A phenylalanine, lying in a helix just before a second one in a loop, marks this site on an AhpC/TSA family protein from Paenibacillus. The binder is a 92-residue minibinder. Nothing here is measured: every structure and outcome comes from a prediction model.

Target: MVNDAGVLKNSHMKFFKSPRNFNVEAGDYFKNFVVNESGLKMYDLIKREHLLAIFLSIDCPTCEDSLHIIDSYSLKKPDVNIAVFINADDVTTQLLNDYYKGRIFISSVGKERMKDELQVFSFPRGFMLNKYGQVLRSEVCGADFAMDMLLMPLRKLSI

Starting binder: MKKEIAEELIEILKDGAEEMRELAEKYKDNEEVRELGLAMAEELEETADELQEALDEDDDALSKFEIDEDSIPALKRRIENYADMLLDRAER

In silico complex, binder last:
């Protein structure tokens, strides 16, 4: 249940279970990691009380589908604040930045950082964050249905 | 045993709630930190109350929480993460 401050309350069962291996899940606070060489941090990307953070890798077969879906959603839902963190070289990352024309934030993040620092082990993976960086929803996001599920928390924010 | 684990978890939850309230007060001029810290404290206190109620009732009520020795370090890590998030937010 999300309270008046927009914070998702964890159930008592989640508090007492040994950590589920390796995955950030709803209720957790995503790490405020440095996203690029300028020193920008992930929470600095939160706007309009949310951030849809999507993690991709160039060697992931279904991540191309995710990029097409993100393209479509960024056009039809321009108020959704989207960031993509992709395991790719600088040239590929720049080509993607040019393609989206500033509709989404894109930065290169190495796969080992995603695994070791951020506990993101599978791709494509999406997280809807509230203004505090708390995960409201997480999905494997290679399909339109998964994207719709990731966006559901925004209905309560009237976006 | 589970009763002893539950008693330790309750103490950790209550100490953690106090810590969140102290951080919320320390950084009260930052409304987001104040609001988040108070919400975290309420969550920890409510959880402590639920576990205390089960502890006071009987062993069957307590068994439904499925706690074990690993619950203690997991809870400590979660509370540490809460404090880290508040401090990171306060320093923005």
């Amino acid at each position: 249940m999300v309270n008046d401050a927009g914070v998702l309350k964890n159930s008592h069962m989640k508090f007492f279970k040994s950590p589920r291996n390796f995955n950030v899940e709803a209720g957790d606070y995503f790490k405020n990691f440095v996203v690029n060489e300028s020193g920008l941090k992930m929470y600095d990307l939160i706007k309009r009380e949310h951030l849809l953070a999507i993690f991709l890798s160039i060697d992931c077969p279904t991540c191309e589908d995710s990029l097409h879906i993100i393209d479509s959603y960024s056009l039809k839902k321009p108020d959704v604040n989207i960031a993509v963190f992709i395991n790719a070289d600088d040239v590929t990352t720049q080509l993607l930045n040019d393609y989206y024309k500033g509709r989404i934030f894109i930065s290169s993040v190495g796969k080992e950082r995603m695994k070791d620092e951020l506990q993101v082990f599978s791709f494509p993976r999406g997280f809807m964050l509230n203004k505090y960086g708390q995960v409201l929803r997480s999905e494997v996001c290679g399909a339109d249905f998964a994207m719709d599920m990731l966006l559901m928390p925004l209905r309560k924010l009237s976006i | 045993m589970k009763k002893e684990i539950a008693e330790e978890l309750i103490e950790i939850l209550k100490d953690g709630a106090e810590e969140m309230r102290e951080l919320a007060e320390k950084y009260k001029d930052n409304e987001e930190v104040r609001e988040l810290g108070l919400a975290m404290a309420e969550e920890l206190e409510e959880t402590a109350d639920e576990l205390q109620e089960a502890l006071d009732e009987d062993d069957d009520a307590l068994s439904k929480f499925e706690i074990d020795e690993d619950s203690i370090p997991a809870l400590k890590r979660r509370i540490e993460n809460y404090a880290d998030m508040l401090l990171d937010r306060a320093e923005r």

## Design 1: A39E

The starting binder, our first working design, has no reliable pose, so its A39 in helix 2 has no known partner. Does A39E disrupt association?

No, predicted association is greatly promoted, and A39E is kept. E39 hydrogen-bonds to target N3. A polar side chain may suit this spot better than a methyl group, though that contact hardly explains so large a change.

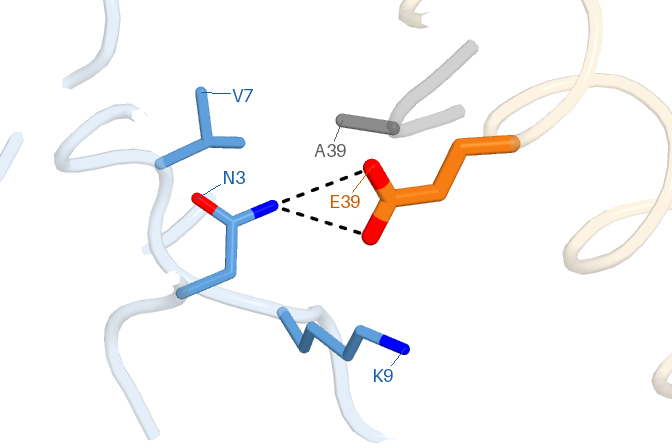
A39E beside target N3, V7 and K9, with the old side chain gray, the new one orange and target residues blue. In every panel, a dashed line is a polar contact in that particular model; only those that persist from model to model count as bonds in the text.

## Design 2: E46R

Binder E46, in helix 2, only grazes target H12. What consequence does E46R have for binding?

Essentially none is predicted, and E46 stays. Arginine finds no lasting partner, so the charge at this position seems to matter little.

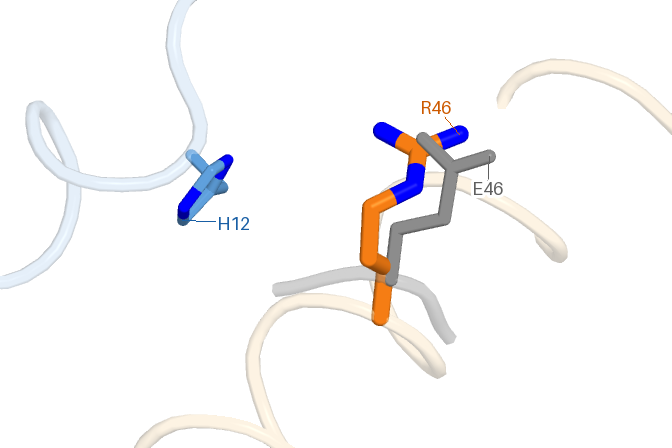
E46R near target H12.

## Design 3: R78V

Binder R78, in helix 4, forms a salt bridge with target D28, hydrogen-bonds to the K14 backbone and packs against F15 and F22. How does R78V affect the favourability of binding?

In the model it is about the same, and R78 stays. Valine packs against target H12 and F15. Helix 2 loses contacts with F15, but binder E32 and E43 gain salt bridges to target K131 and K9, which may compensate.

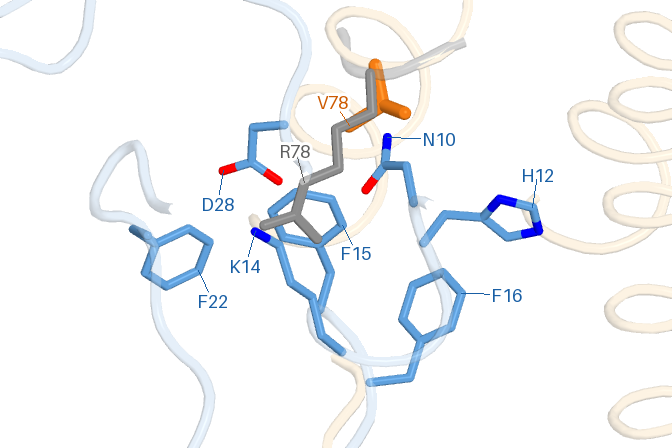
R78V with target H12, K14, F15, F22 and D28.

## Design 4: E32M, R78E, N81A

Binder E32, in helix 2, hydrogen-bonds to target Y132. In helix 4, R78 pairs with target D28, while N81 bonds to the Y29 backbone and rests against K31. What happens with E32M, R78E and N81A together?

Predicted binding deteriorates sharply, with no reliable pose, and the set is dropped. Lost hydrogen bonds and a negative charge near target D28 are plausible causes, but they cannot be separated.

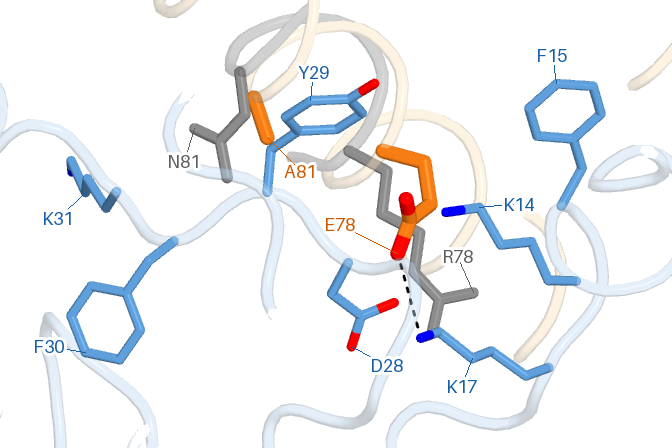
R78E and N81A near target D28, Y29 and K31.

## Design 5: D88F

Binder D88, in helix 4, lies against target Y43, close to the like-charged D44. Is the D88F variant worse than the working design?

Yes, it is predicted to be worse, and D88 stays. Phenylalanine still packs against target Y43, but binder R92 loses its bond to that residue's backbone, and binder R89 approaches the positive target K131. These shifts may outweigh the relief of repulsion.

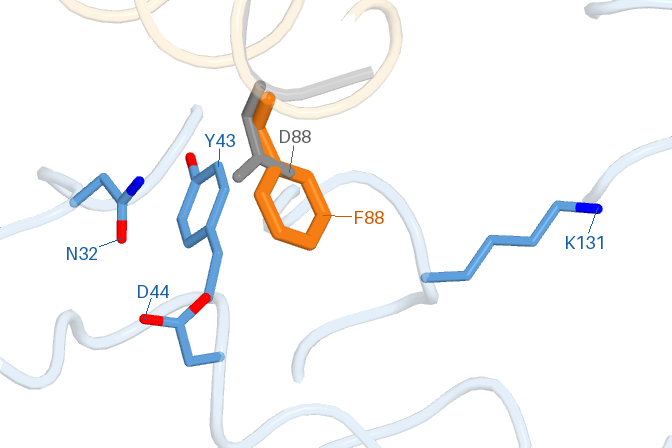
D88F beside target Y43 and D44.

## Design 6: F65W

Binder F65, in a loop, packs against target M13 and F16. Is F65W harmful or helpful to the complex?

Very harmful, by prediction: no dependable pose remains, and F65 stays. The larger indole ring may not fit this hydrophobic patch.

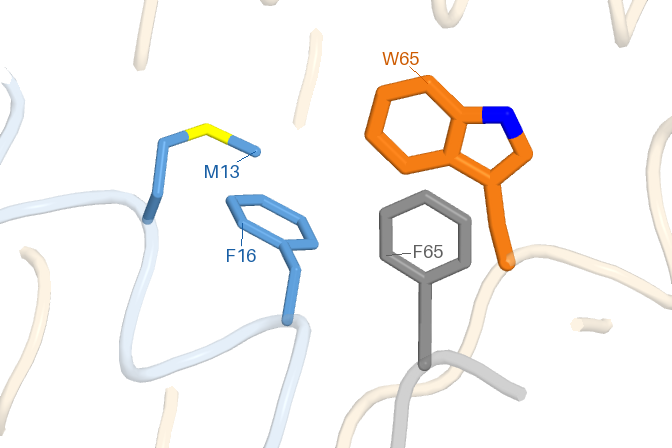
F65W with target M13 and F16.

## Design 7: E50Y

Binder E50, in helix 2, hydrogen-bonds to target H12. Does E50Y disrupt association?

No, modelled association is about level, and E50 stays. Tyrosine packs against target H12 and M13, and binder T47 now hydrogen-bonds to H12, while binder R77 loses target Q119. The gains and losses seem to cancel.

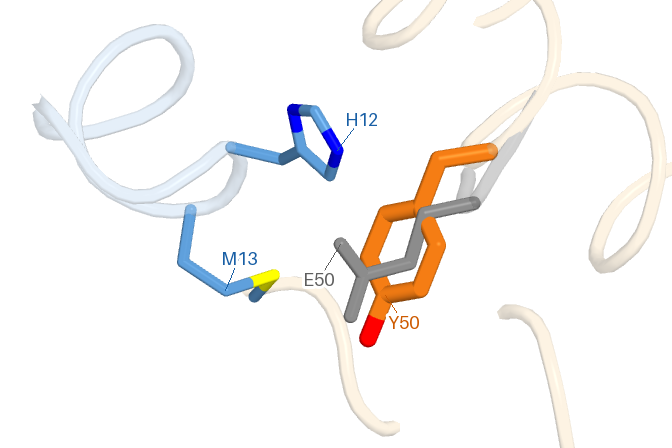
E50Y beside target H12 and M13.

## Design 8: Y82F

Binder Y82, in helix 4, packs against target F15 and Y29 and hydrogen-bonds to N10. What consequence does Y82F have?

Predicted binding becomes stronger, and Y82F joins the working design. The ring still meets target Y29. Removing a hydroxyl may suit these aromatic surroundings, but the contacts, which mostly show losses, do not explain the gain.

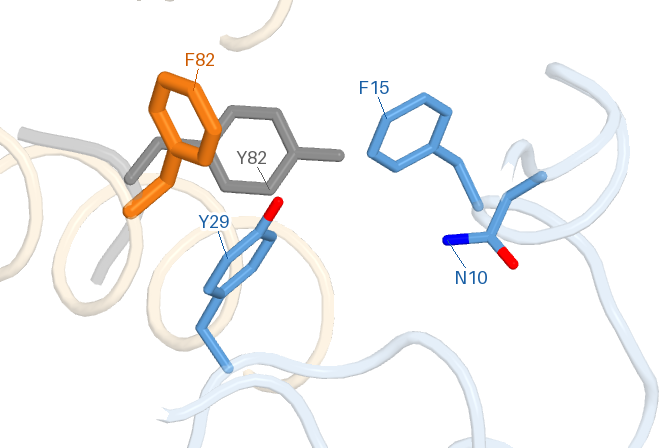
Y82F among target N10, F15 and Y29.

## Design 9: L9H, E66W, F82L

Binder L9, in helix 1, packs against target F16. Its loop residue E66 has no steady partner, and its F82 meets target Y29. How do L9H, E66W and F82L affect the favourability of binding?

It falls steeply in the model, and none is kept. W66 lies along target K17, S18 and P19, and L82 touches F15 and Y29, but H9 scarcely reaches F16 and binder F65 loses target M13. Poorer packing around this hydrophobic patch may be responsible, though no substitution is tested alone.

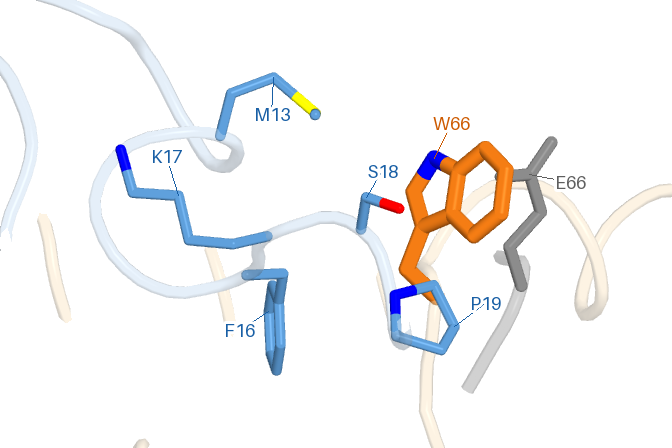
E66W near target K17, S18 and P19.

## Design 10: L9V, E66N, M85P

Binder L9 again meets target F16, and binder E66 lacks a partner. Binder M85, in helix 4, packs against target Y29, Y43 and Y132. What happens with L9V, E66N and M85P?

Binding is predicted to improve, and all three are kept. V9 and P85 preserve the old contacts. N66 packs against target S18 and P19, and binder N66 and D68 form backbone-to-backbone hydrogen bonds with target F16 and P19, respectively. Closer pairing of the loops may help, but the credit belongs to the set.

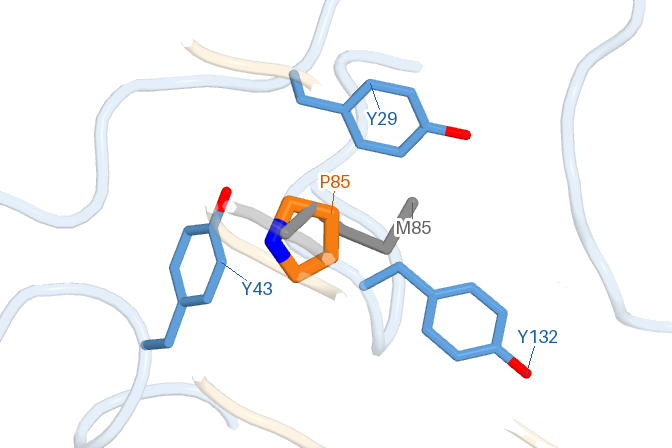
M85P among target Y29, Y43 and Y132.

## Design 11: E32I, M40F, N66Q

In the binder's helix 2, E32 bonds to target Y132 and M40 packs against target Y29. Binder N66 lies along the target loop from F16 to P19. Is the variant with E32I, M40F and N66Q worse than the working design?

Yes, far worse in the prediction, with no trustworthy pose, so it is dropped. Isoleucine cannot make the side-chain hydrogen bond, and the other two add bulk. Any of these could be the cause.

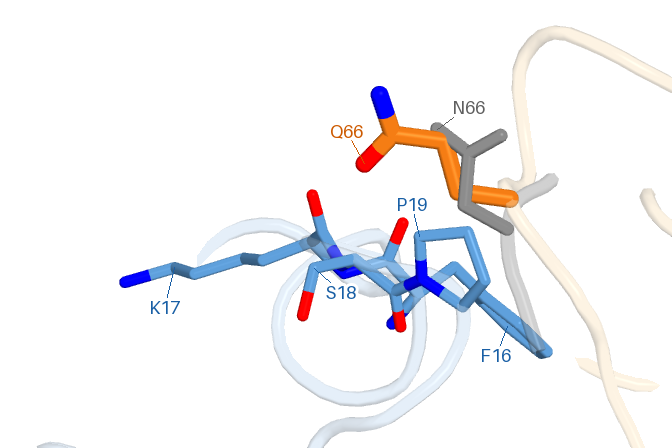
N66Q laid onto the earlier design's pose, beside target F16, K17, S18 and P19.

## Design 12: L13V, E43L, R92Q

Binder L13, in helix 1, packs against target F15. Its E43, in helix 2, forms a salt bridge with target K14, and its terminal R92 bonds to the backbone of target Y43. Are L13V, E43L and R92Q harmful or helpful?

Together they are predicted to be very harmful, leaving no reliable pose, and are discarded. Each shortens a contacting side chain or removes its charge, so the losses may add up.

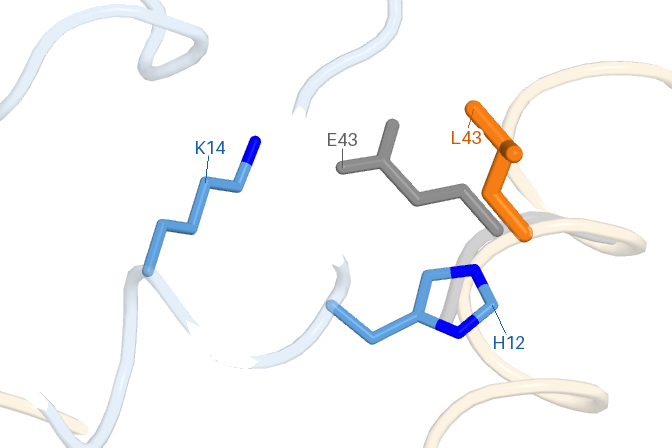
E43L laid onto the earlier design's pose, near target H12 and K14.

## Design 13: E39N

Binder E39 now only brushes target N3 and K9. Does E39N disrupt association?

No, computed association is essentially unaffected, and E39 stays. Asparagine grazes target K9, which suggests that this position does not need a negative charge.

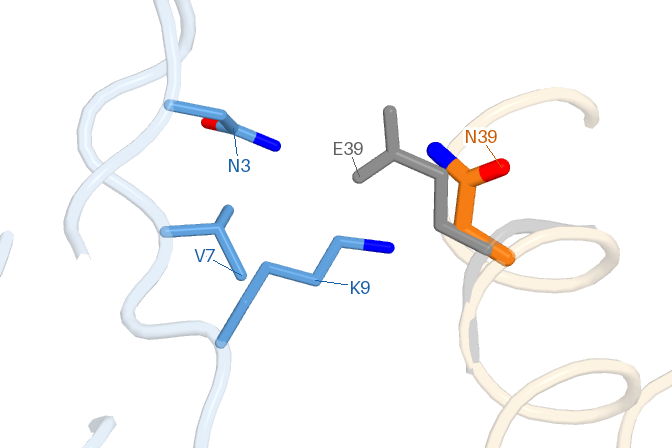
E39N near target N3, V7 and K9.

## Design 14: D68Y

Binder D68, in a loop, makes a backbone bond with target P19 and a salt bridge with R20. What consequence does D68Y have?

Predicted binding is about unchanged, and D68 stays. Tyrosine packs against target P19, and binder N66 gains a bond to the target K17 backbone. These may offset the old contacts and the loss of binder S71's bond to target N21.

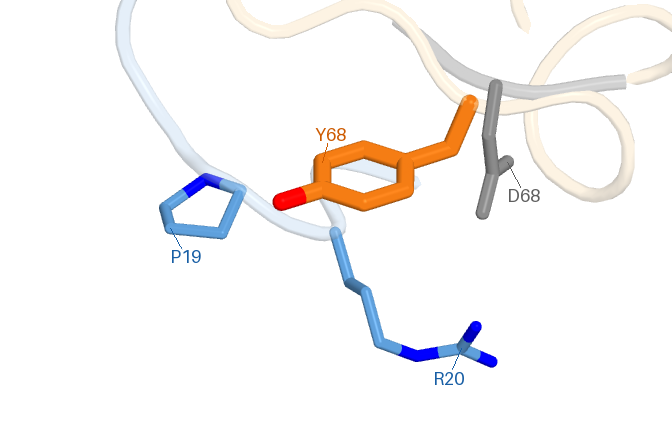
D68Y beside target P19 and R20.

## Design 15: L13V, E39D, R78Y

Binder L13 touches target F15, and binder E39 brushes target N3 and K9. Binder R78 lies against target F15, E25 and D28, forming a salt bridge with the last. How do L13V, E39D and R78Y affect the favourability of binding?

It goes down in the model, and the set is dropped. Y78 hydrogen-bonds to target S11 and the H12 backbone, and D39 grazes K9. Binder V13 and L44 no longer reach target F15, and binder E43 loses target K14. These losses may contribute, but no single substitution can be blamed.

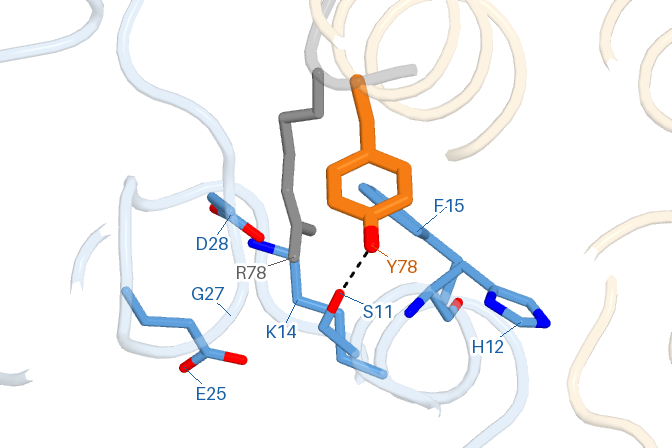
R78Y with target S11, H12, F15 and D28.

## Design 16: R78H

Binder R78 retains its salt bridge with target D28 and its packing against F15 and E25. What happens with R78H alone?

Binding is expected to stay level, and R78 remains. Histidine hydrogen-bonds to target S11, D28 and the H12 backbone, and packs against F15. The F15 and K14 contacts lost in design 15 disappear here too, so their loss alone probably does not explain that result.

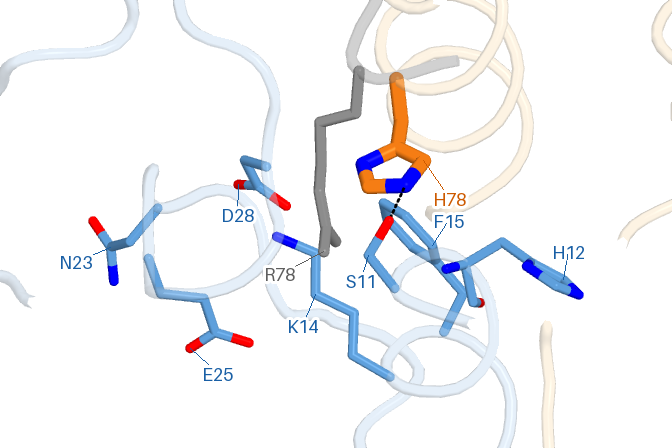
R78H with target S11, H12, F15 and D28.

## Design 17: E39Q

Binder E39 lies just within reach of target N3 and K9. Is the E39Q variant worse than the working design?

No, their predictions are comparable, and E39 stays. Glutamine hydrogen-bonds to target N3, again suggesting that polarity serves here without charge.

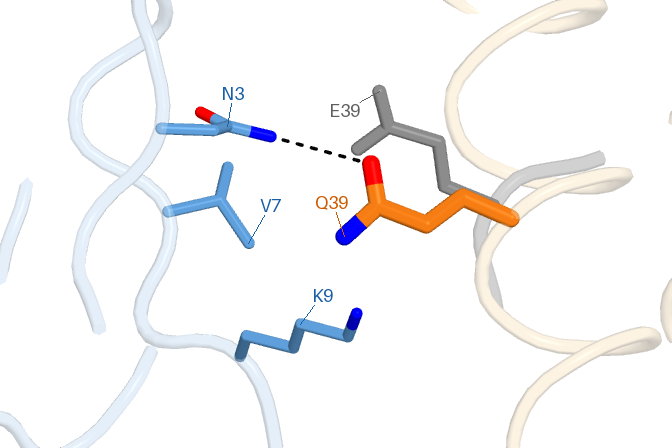
E39Q near target N3, V7 and K9.

## What the predictions favor

The best design is design 10, carrying L9V, A39E, E66N, Y82F and M85P. It has a confidently modelled interface and is predicted to bind far better than the start.

Final binder: MKKEIAEEVIEILKDGAEEMRELAEKYKDNEEVRELGLEMAEELEETADELQEALDEDDDALSKFNIDEDSIPALKRRIENFADPLLDRAER

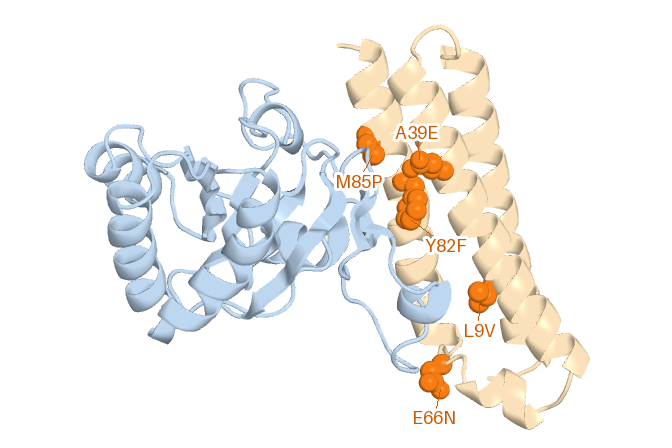
The final complex, with the target pale blue, the binder pale orange and side chains that differ from the start as orange spheres.

The predictions favor hydrophobic cover for the target's paired phenylalanines. Binder L13, L44, L75, I79 and F82 surround target F15, while binder V9, L51, F65 and I67 meet target F16. Binder M40, F82 and P85 pack against target Y29, with P85 also reaching Y43 and Y132. Phenylalanine is preferred to tryptophan at binder position 65 and to tyrosine at 82.

Around this core, the predictions favor a polar residue at binder position 39 and a loop at 66 to 68 that pairs with the target backbone. Binder E32, E43, N81 and R92 make polar contacts worth preserving, although they are changed only in groups. Binder positions 46, 50, 68 and 78 tolerate the single substitutions tried, without gain.

The changes to avoid are extra bulk at binder position 65, phenylalanine in place of binder D88, and the removal of several polar contacts at once.